# Designing a minibinder for a putative aldolase

The target is a putative 4-hydroxy-4-methyl-2-oxoglutarate aldolase from Methylococcus capsulatus. The site is formed largely by loops and the end of a helix, and it mixes charged, polar and nonpolar residues.

Target sequence: MEFTTAGLCDQFHGTHPLQIVEPLFRPFGAVSRFHGRITTLKVFEDSVLIRETLAQEVDGRVLVIDGGASHRCALLGGNLARLAADNGWQGIIVYGCVRDSVELGTVPIGIRALHTHPLDSHKRGGGDRDCLITFASVNFRTDHYLYADEDGIVVSEEKLI

Starting binder, 66 residues: MVSDEAVKKLAKKYGASYARAANLRYRIKRGKKKKLTEEDKKKLKKMSLEEFLDYYLKNHPEYYKN

Predicted starting complex, target first:
């Protein structure tokens, strides 16, 4: 099922409740076009719940992480990206920072993040799973659908393709 | 052993995205695909990686249709 985000906008914007993510994100990971059902996660400067979530085997889901746009540490690096790929995750959207960017480019998943940061996050635990998260003009809910390519990210309650 | 071009061709053959097929290749190569039937496991032992990817995409449309 081939798509472009521009094509989805042409077809569905104005006639369906299509949400368009603000162009805040830089691409990482080896895959530039991907889609999947959303899993949401809310954390702050801590990666324990991210690791626990990515360790679960899934069928092509996209993890959307509200990291509060922190610029003080990275929530995701090479180890977690490989864990995600091993467990069948199709992509990861990080409202925050990542590290190991060259290594991320070798992993066959889609990754989007605000920036890079070399400092690792805390390992204290905490955060919320499958909650409503809101950033970049979009409400993200678990089991809604996300579509990403080189031009952007769109989100829909309904499956578009 | 299985090129990106071969994966693109397999994905196109079954209407799967390249991203899903590339991830499948990655997981099979690394022994990380846990949800395999007994028939899948038998085929995996007997087939090359490319042959198994073809077999799997053919027989498991649920892998890429949601």
């Amino acid at each position: 099922m081939e798509f472009t985000t521009a094509g989805l906008c042409d077809q569905f914007h104005g006639t369906h409740p299509l949400q368009i993510v603000e162009p805040l994100f830089r691409p990482f990971g080896a895959v530039s076009r991907f889609h999947g059902r959303i899993t949401t996660l809310k954390v702050f400067e801590d990666s324990v719940l991210i690791r626990e979530t990515l360790a679960q085997e899934v069928d092509g889901r996209v993890l959307v992480i509200d990291g509060g746009a922190s610029h003080r540490c990275a929530l995701l690096g090479g180890n977690l990206a490989r864990l995600a790929a091993d467990n069948g995750w199709q992509g990861i959207i990080v409202y925050g920072c990542v590290r190991d960017s060259v290594e991320l480019g070798t992993v066959p998943i889609g990754i989007r993040a605000l920036h890079t940061h070399p400092l690792d996050s805390h390992k204290r635990g905490g955060g919320d799973r499958d909650c409503l998260i809101t950033f970049a003009s979009v409400n993200f809910r678990t089991d809604h659908y996300l579509y990403a390519d080189e031009d952007g990210i769109v989100v829909s309650e309904e499956k578009l393709i | 052993m299985v090129s990106d071009e071969a994966v693109k061709k397999l994905a196109k053959k079954y209407g799967a995205s390249y991203a899903r097929a590339a991830n499948l290749r990655y997981r099979i190569k690394r022994g990380k695909k846990k949800k395999l039937t007994e028939e899948d496991k038998k085929k995996l032992k007997k087939m090359s990686l490319e042959e198994f990817l073809d077999y799997y995409l053919k027989n498991h449309p649920e892998y890429y249709k949601n």

All structures and outcomes here are computed predictions, untested by experiment. Each mutant is compared with the parent sequence, meaning the best design up to that point.

## A19T

Ala19, in the binder's second helix, becomes threonine. How does a small polar side chain fare?

Result: The mutant ranks far lower and is dropped. Ala19 rests against target Phe34 and Gln90, and its backbone hydrogen bonds to Gln90. With threonine, the binder cannot be placed reliably. A hydroxyl group may be costly to bury beside an aromatic ring.

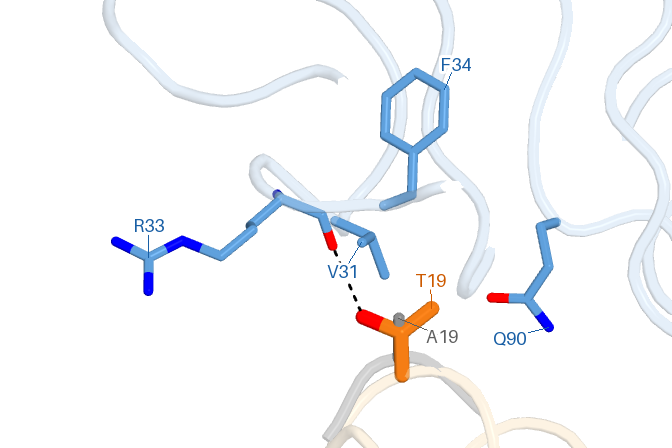
A19T with target Val31, Arg33, Phe34 and Gln90 in blue, the old side chain in gray and the new one in orange. Each close-up shows one of several predicted models, with close polar atoms joined by dashes; the discussion ignores those that don't recur across predictions.

## A16G

What happens when Ala16, in a binder loop, is trimmed to glycine?

Result: The ranking hardly moves, and Ala16 stays. Alanine only grazes target Met1, and glycine only grazes Glu2. Elsewhere, hydrogen bonds to target Met1 and Lys159 disappear while contacts with Asp59 form, so losses and gains may cancel.

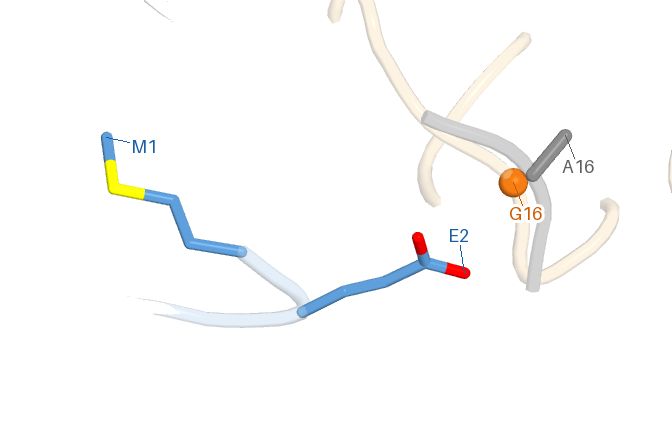
A16G with target Met1 and Glu2.

## K33F

Does it matter if the binder's loop residue Lys33 becomes phenylalanine?

Result: This mutant comes out ahead in the prediction and becomes the parent sequence. Neither side chain keeps a steady contact with the target, so the effect appears indirect. Binder Arg20 trades contact with target Gly60 for packing and a salt bridge with Asp59. However, A16G makes that same trade without ranking higher, so the contacts leave the gain unexplained.

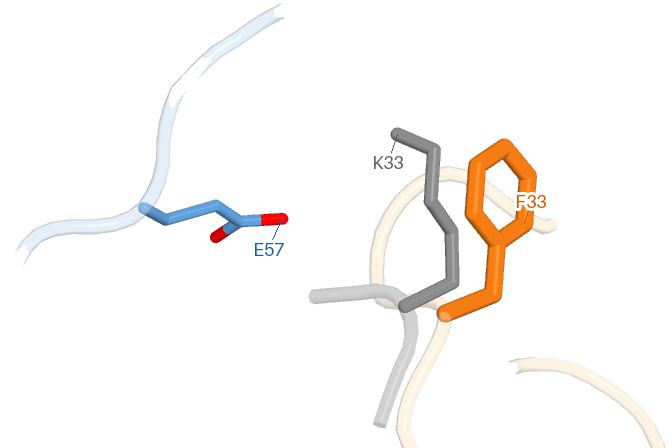
K33F with target Glu57.

## R27N

Arg27 sits in the binder's second helix. What follows from changing it to the shorter, neutral asparagine?

Result: The mutant falls far behind, so Arg27 is kept. The arginine forms a salt bridge with target Glu57, hydrogen bonds to the backbone of Asp86, and lies against Asp86 and Gly88. With asparagine, the prediction finds no dependable arrangement of the complex. It probably lacks the reach and charge to join these parts of the site.

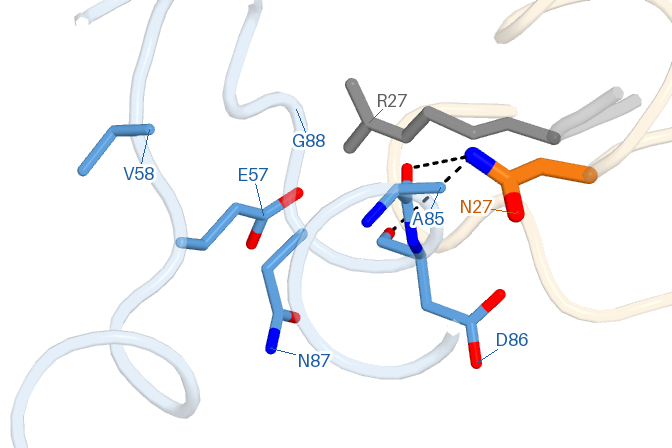
R27N with target Glu57, Asp86, Asn87 and Gly88.

## N66E

How does the design respond when the binder's last residue, Asn66, becomes glutamate?

Result: It ranks about level with the parent sequence, which is retained. Asn66 only brushes target Lys159. Glutamate makes contact with target Asp59, bringing two negative charges together, and binder Lys35 loses its salt bridge to that aspartate. The added packing may offset the poorer charge pairing.

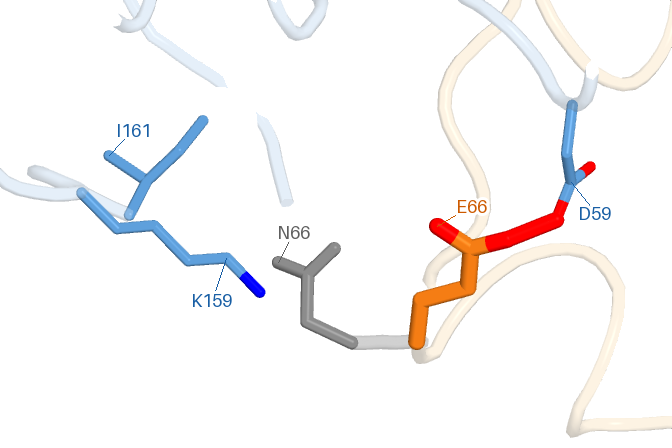
N66E with target Asp59, Lys159 and Ile161.

## R27K

What if binder Arg27 becomes lysine, which is also positively charged?

Result: Lysine ranks far lower and is set aside. The binder's placement becomes uncertain, as it does with asparagine, so charge alone seems insufficient. Arginine's flat guanidinium group donates hydrogen bonds in several directions, which probably lets it hold target Glu57 and the Asp86 backbone at once.

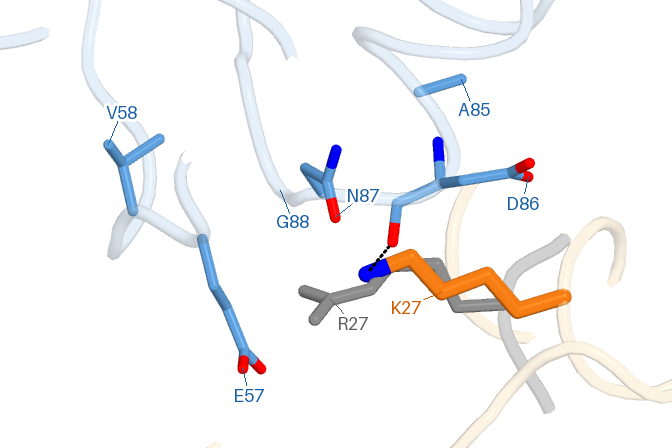
R27K with target Glu57, Asp86, Asn87 and Gly88.

## Y26W

Tyr26, in the binder's second helix, becomes tryptophan. What does the larger ring system do?

Result: The mutant ranks higher, and Y26W joins K33F in the parent sequence. Tyrosine lies against target Ala85 and Pro108. Tryptophan keeps both contacts, extends to Arg82 and Val107, and hydrogen bonds to Asp86. Its broad face and ring NH plausibly suit a nonpolar patch with an acidic edge.

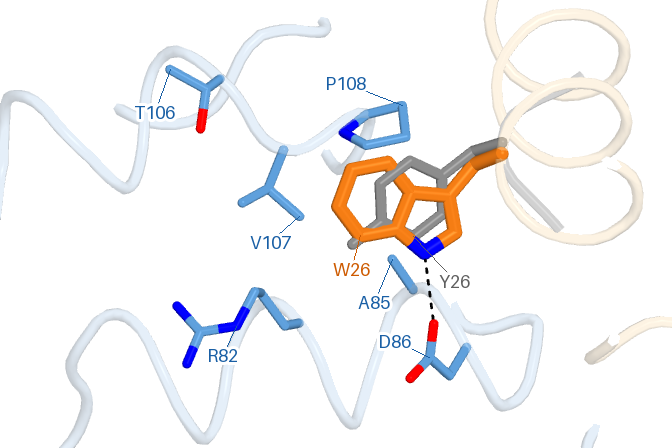
Y26W with target Arg82, Ala85, Asp86, Val107 and Pro108.

## N66W

How does tryptophan fare in place of Asn66 at the binder's tail?

Result: It comes out slightly behind and is not carried forward. In this comparison, both residues hydrogen bond to target Lys159 through their backbone. Tryptophan also leans on target His35, Gly36 and Gly60. Those contacts may not repay the cost of pinning down a flexible chain end.

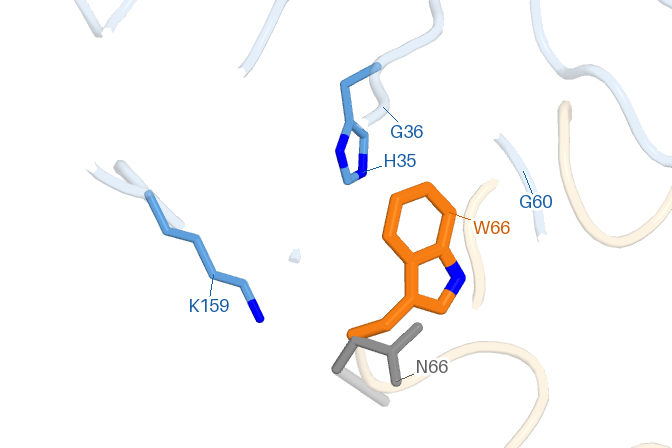
N66W with target His35, Gly36, Gly60 and Lys159.

## N23L

What comes of swapping Asn23, in the binder's second helix, for the similarly sized but nonpolar leucine?

Result: Leucine comes out ahead and enters the parent sequence. Asparagine hydrogen bonds to the backbone of target Ala85, whereas leucine nestles against Ala85, Gly88 and Gln90. Binder Ala19 regains contacts with target Gln90 as binder Arg20 loses its own, and binder Arg27 now reaches target Asn87. Filling this space with hydrocarbon seems to be worth more than the hydrogen bond.

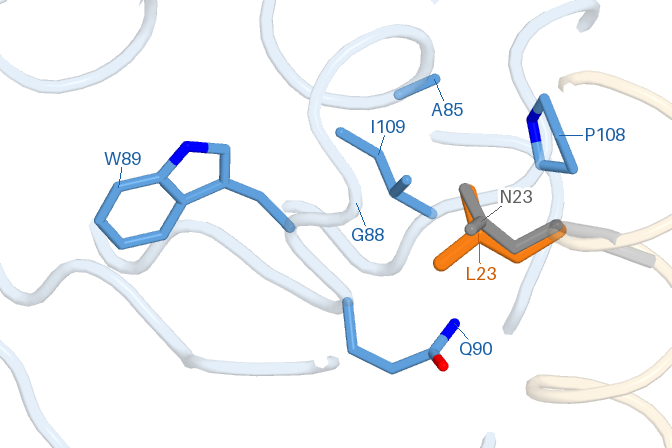
N23L with target Ala85, Gly88 and Gln90.

## R30K

Does the ranking shift when Arg30, further along the same binder helix, becomes lysine?

Result: There is little change, and Arg30 remains. Arginine lies against target Asp86 and forms a salt bridge with it, while lysine makes only glancing contact. A new salt bridge between binder Lys34 and target Glu57 may compensate. The same swap thus matters far less here than at binder position 27.

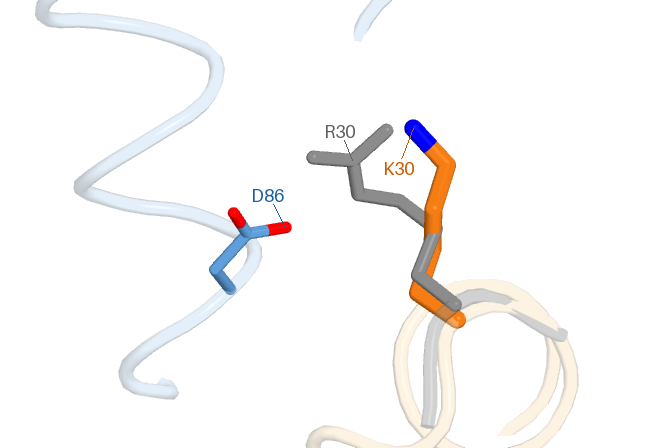
R30K with target Asp86.

## A19N

Binder Ala19 now becomes asparagine. What is the effect of an amide at this helix position?

Result: The mutant comes out far behind in the prediction, and alanine is kept. Asparagine gives up the contacts with target Phe34 and Gln90, instead touching Val31 and hydrogen bonding to the Arg33 backbone. Binder Leu23, Lys34 and Lys35 also lose contacts, and binder Arg30 ends up near the like-charged target Arg82. Together with A19T, this suggests that polar side chains fit poorly here.

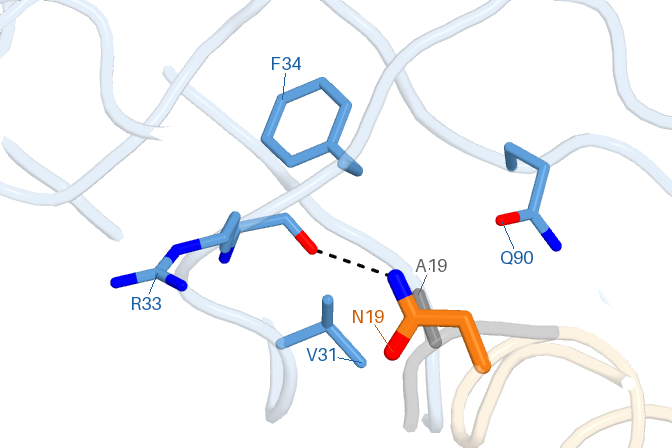
A19N with target Val31, Arg33, Phe34 and Gln90.

## K32M

What happens if Lys32, in a binder loop, becomes the uncharged methionine?

Result: The two designs rank about equally, so the parent sequence stands. Either side chain rests against target Asp86, although binder Trp26 loses touch with target Val107 in the mutant. Lysine may contribute here more through its carbon chain than through its charge.

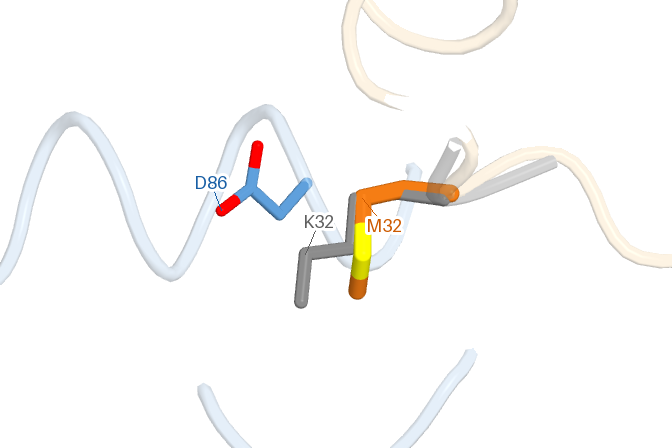
K32M with target Asp86.

## R20I

How does the branched, nonpolar isoleucine do in place of Arg20 in the binder's second helix?

Result: It ranks far lower, and Arg20 stays. Arginine forms a salt bridge with target Asp59, which isoleucine cannot do, and the mutant has no trustworthy position on the target. The charge pair probably helps to orient the helix, although isoleucine's shape could also be at fault.

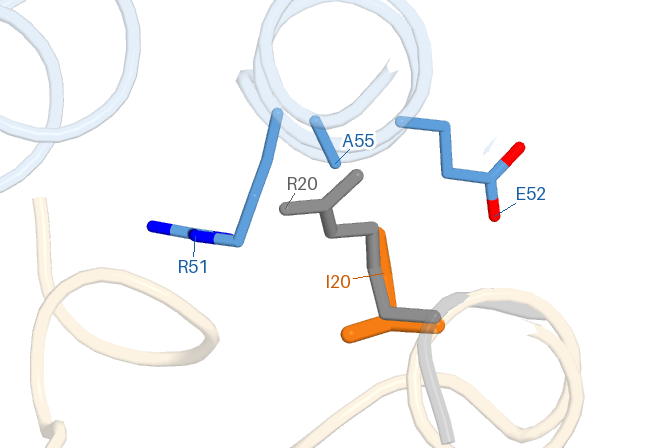
R20I, with the old binder laid onto the new pose and target Arg51, Glu52 and Ala55 drawn.

## A19V

What does valine, with its branched hydrocarbon side chain, do in place of binder Ala19?

Result: The mutant roughly ties with the parent sequence and is not adopted. Valine keeps the packing against target Phe34 and Gln90 and adds Val31, but lacks alanine's backbone hydrogen bond. Valine and threonine are close in shape, so polarity looks a likelier cause than size for the drops with threonine and asparagine. One caveat is that A19T comes from an earlier parent sequence.

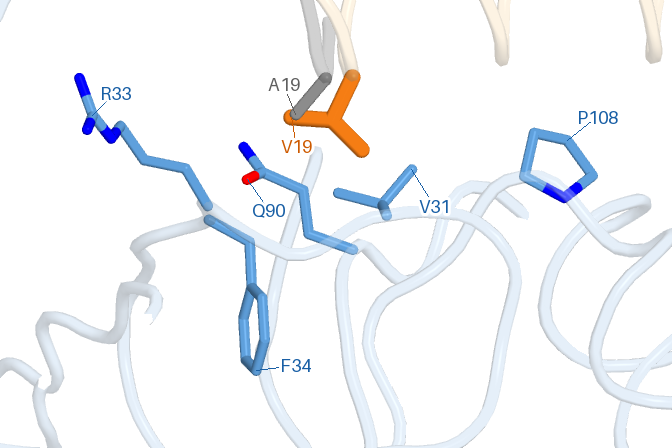
A19V with target Val31, Phe34 and Gln90.

## W26Y

With Leu23 now in the binder, what happens when its Trp26 returns to tyrosine?

Result: The ranking is about the same, and Trp26 is retained. Tyrosine still covers target Ala85 and Pro108, but the contacts with Arg82 and Val107 and the hydrogen bond to Asp86 are gone. Tryptophan's earlier advantage therefore seems to depend on context. Binder Leu23 also touches target Ala85 and may make the larger ring less necessary.

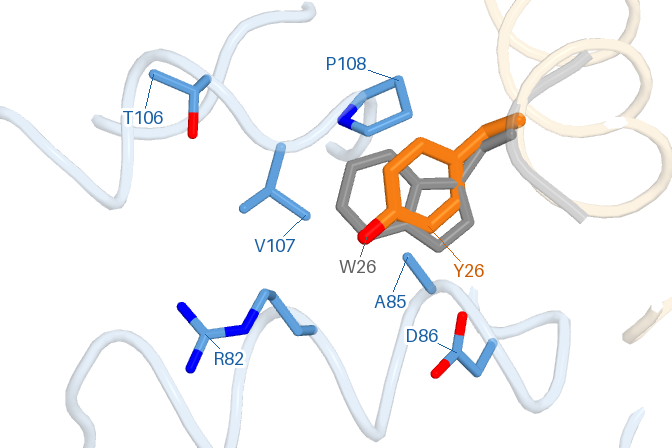
W26Y with target Arg82, Ala85, Asp86, Val107 and Pro108.

## N66D

The binder's terminal Asn66 becomes aspartate. Does a negative charge on the same shape make a difference?

Result: The mutant comes out roughly even, leaving the parent sequence unchanged. Here asparagine touches and hydrogen bonds to target Lys159. Aspartate also touches it, with a backbone hydrogen bond and a salt bridge. A charge pair at a chain end may add little because water competes for both partners.

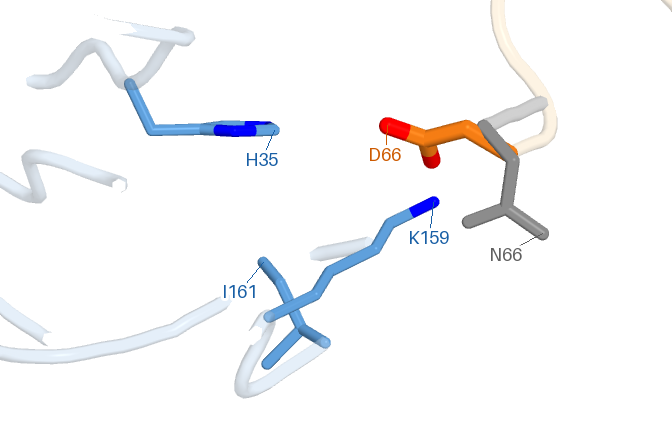
N66D with target His35, Lys159 and Ile161.

## The design with N23L, Y26W and K33F

The best design overall carries these three mutations and ranks far higher than the starting binder, with a confidently predicted interface.

Final sequence: MVSDEAVKKLAKKYGASYARAALLRWRIKRGKFKKLTEEDKKKLKKMSLEEFLDYYLKNHPEYYKN

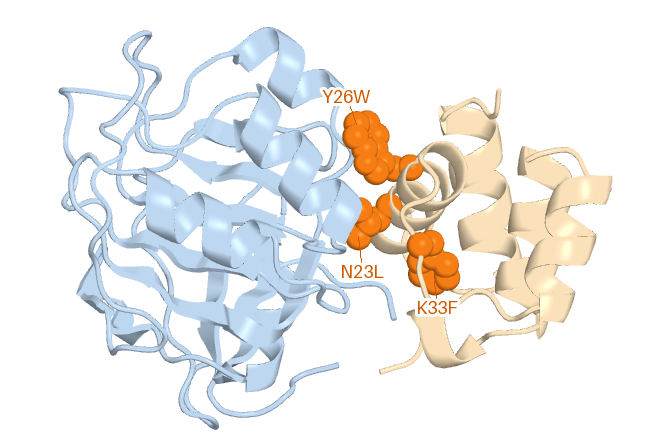
The whole final complex, with the target in pale blue, the binder in pale orange and the side chains changed by N23L, Y26W and K33F as orange spheres.

## What this target wants from a binder

The predictions favor a helix that presents both arginines and nonpolar side chains, with binder positions 19, 20, 23, 26 and 27 carrying the interface. Binder Arg20 pairs with target Asp59, and binder Arg27 links target Glu57 to the Asp86 backbone. Every replacement tried for these arginines ranks far lower, even lysine at 27, so both are best left alone.

At binder position 19, beside target Phe34 and Gln90, the predictions favor a small nonpolar residue: alanine or valine serves, while threonine and asparagine are to be avoided. Leucine is preferred to asparagine at 23. Position 26 suits an aromatic ring over target Ala85 and Pro108, with tryptophan ahead of tyrosine only before the leucine is added.

The edges are more forgiving. The binder tolerates lysine at 30, methionine at 32 and acidic residues at 66, where tryptophan ranks slightly lower. Phenylalanine is favored over lysine at 33, for reasons the contacts do not reveal. At the binder's tail, extra contacts alone give no reason to expect tighter predicted binding.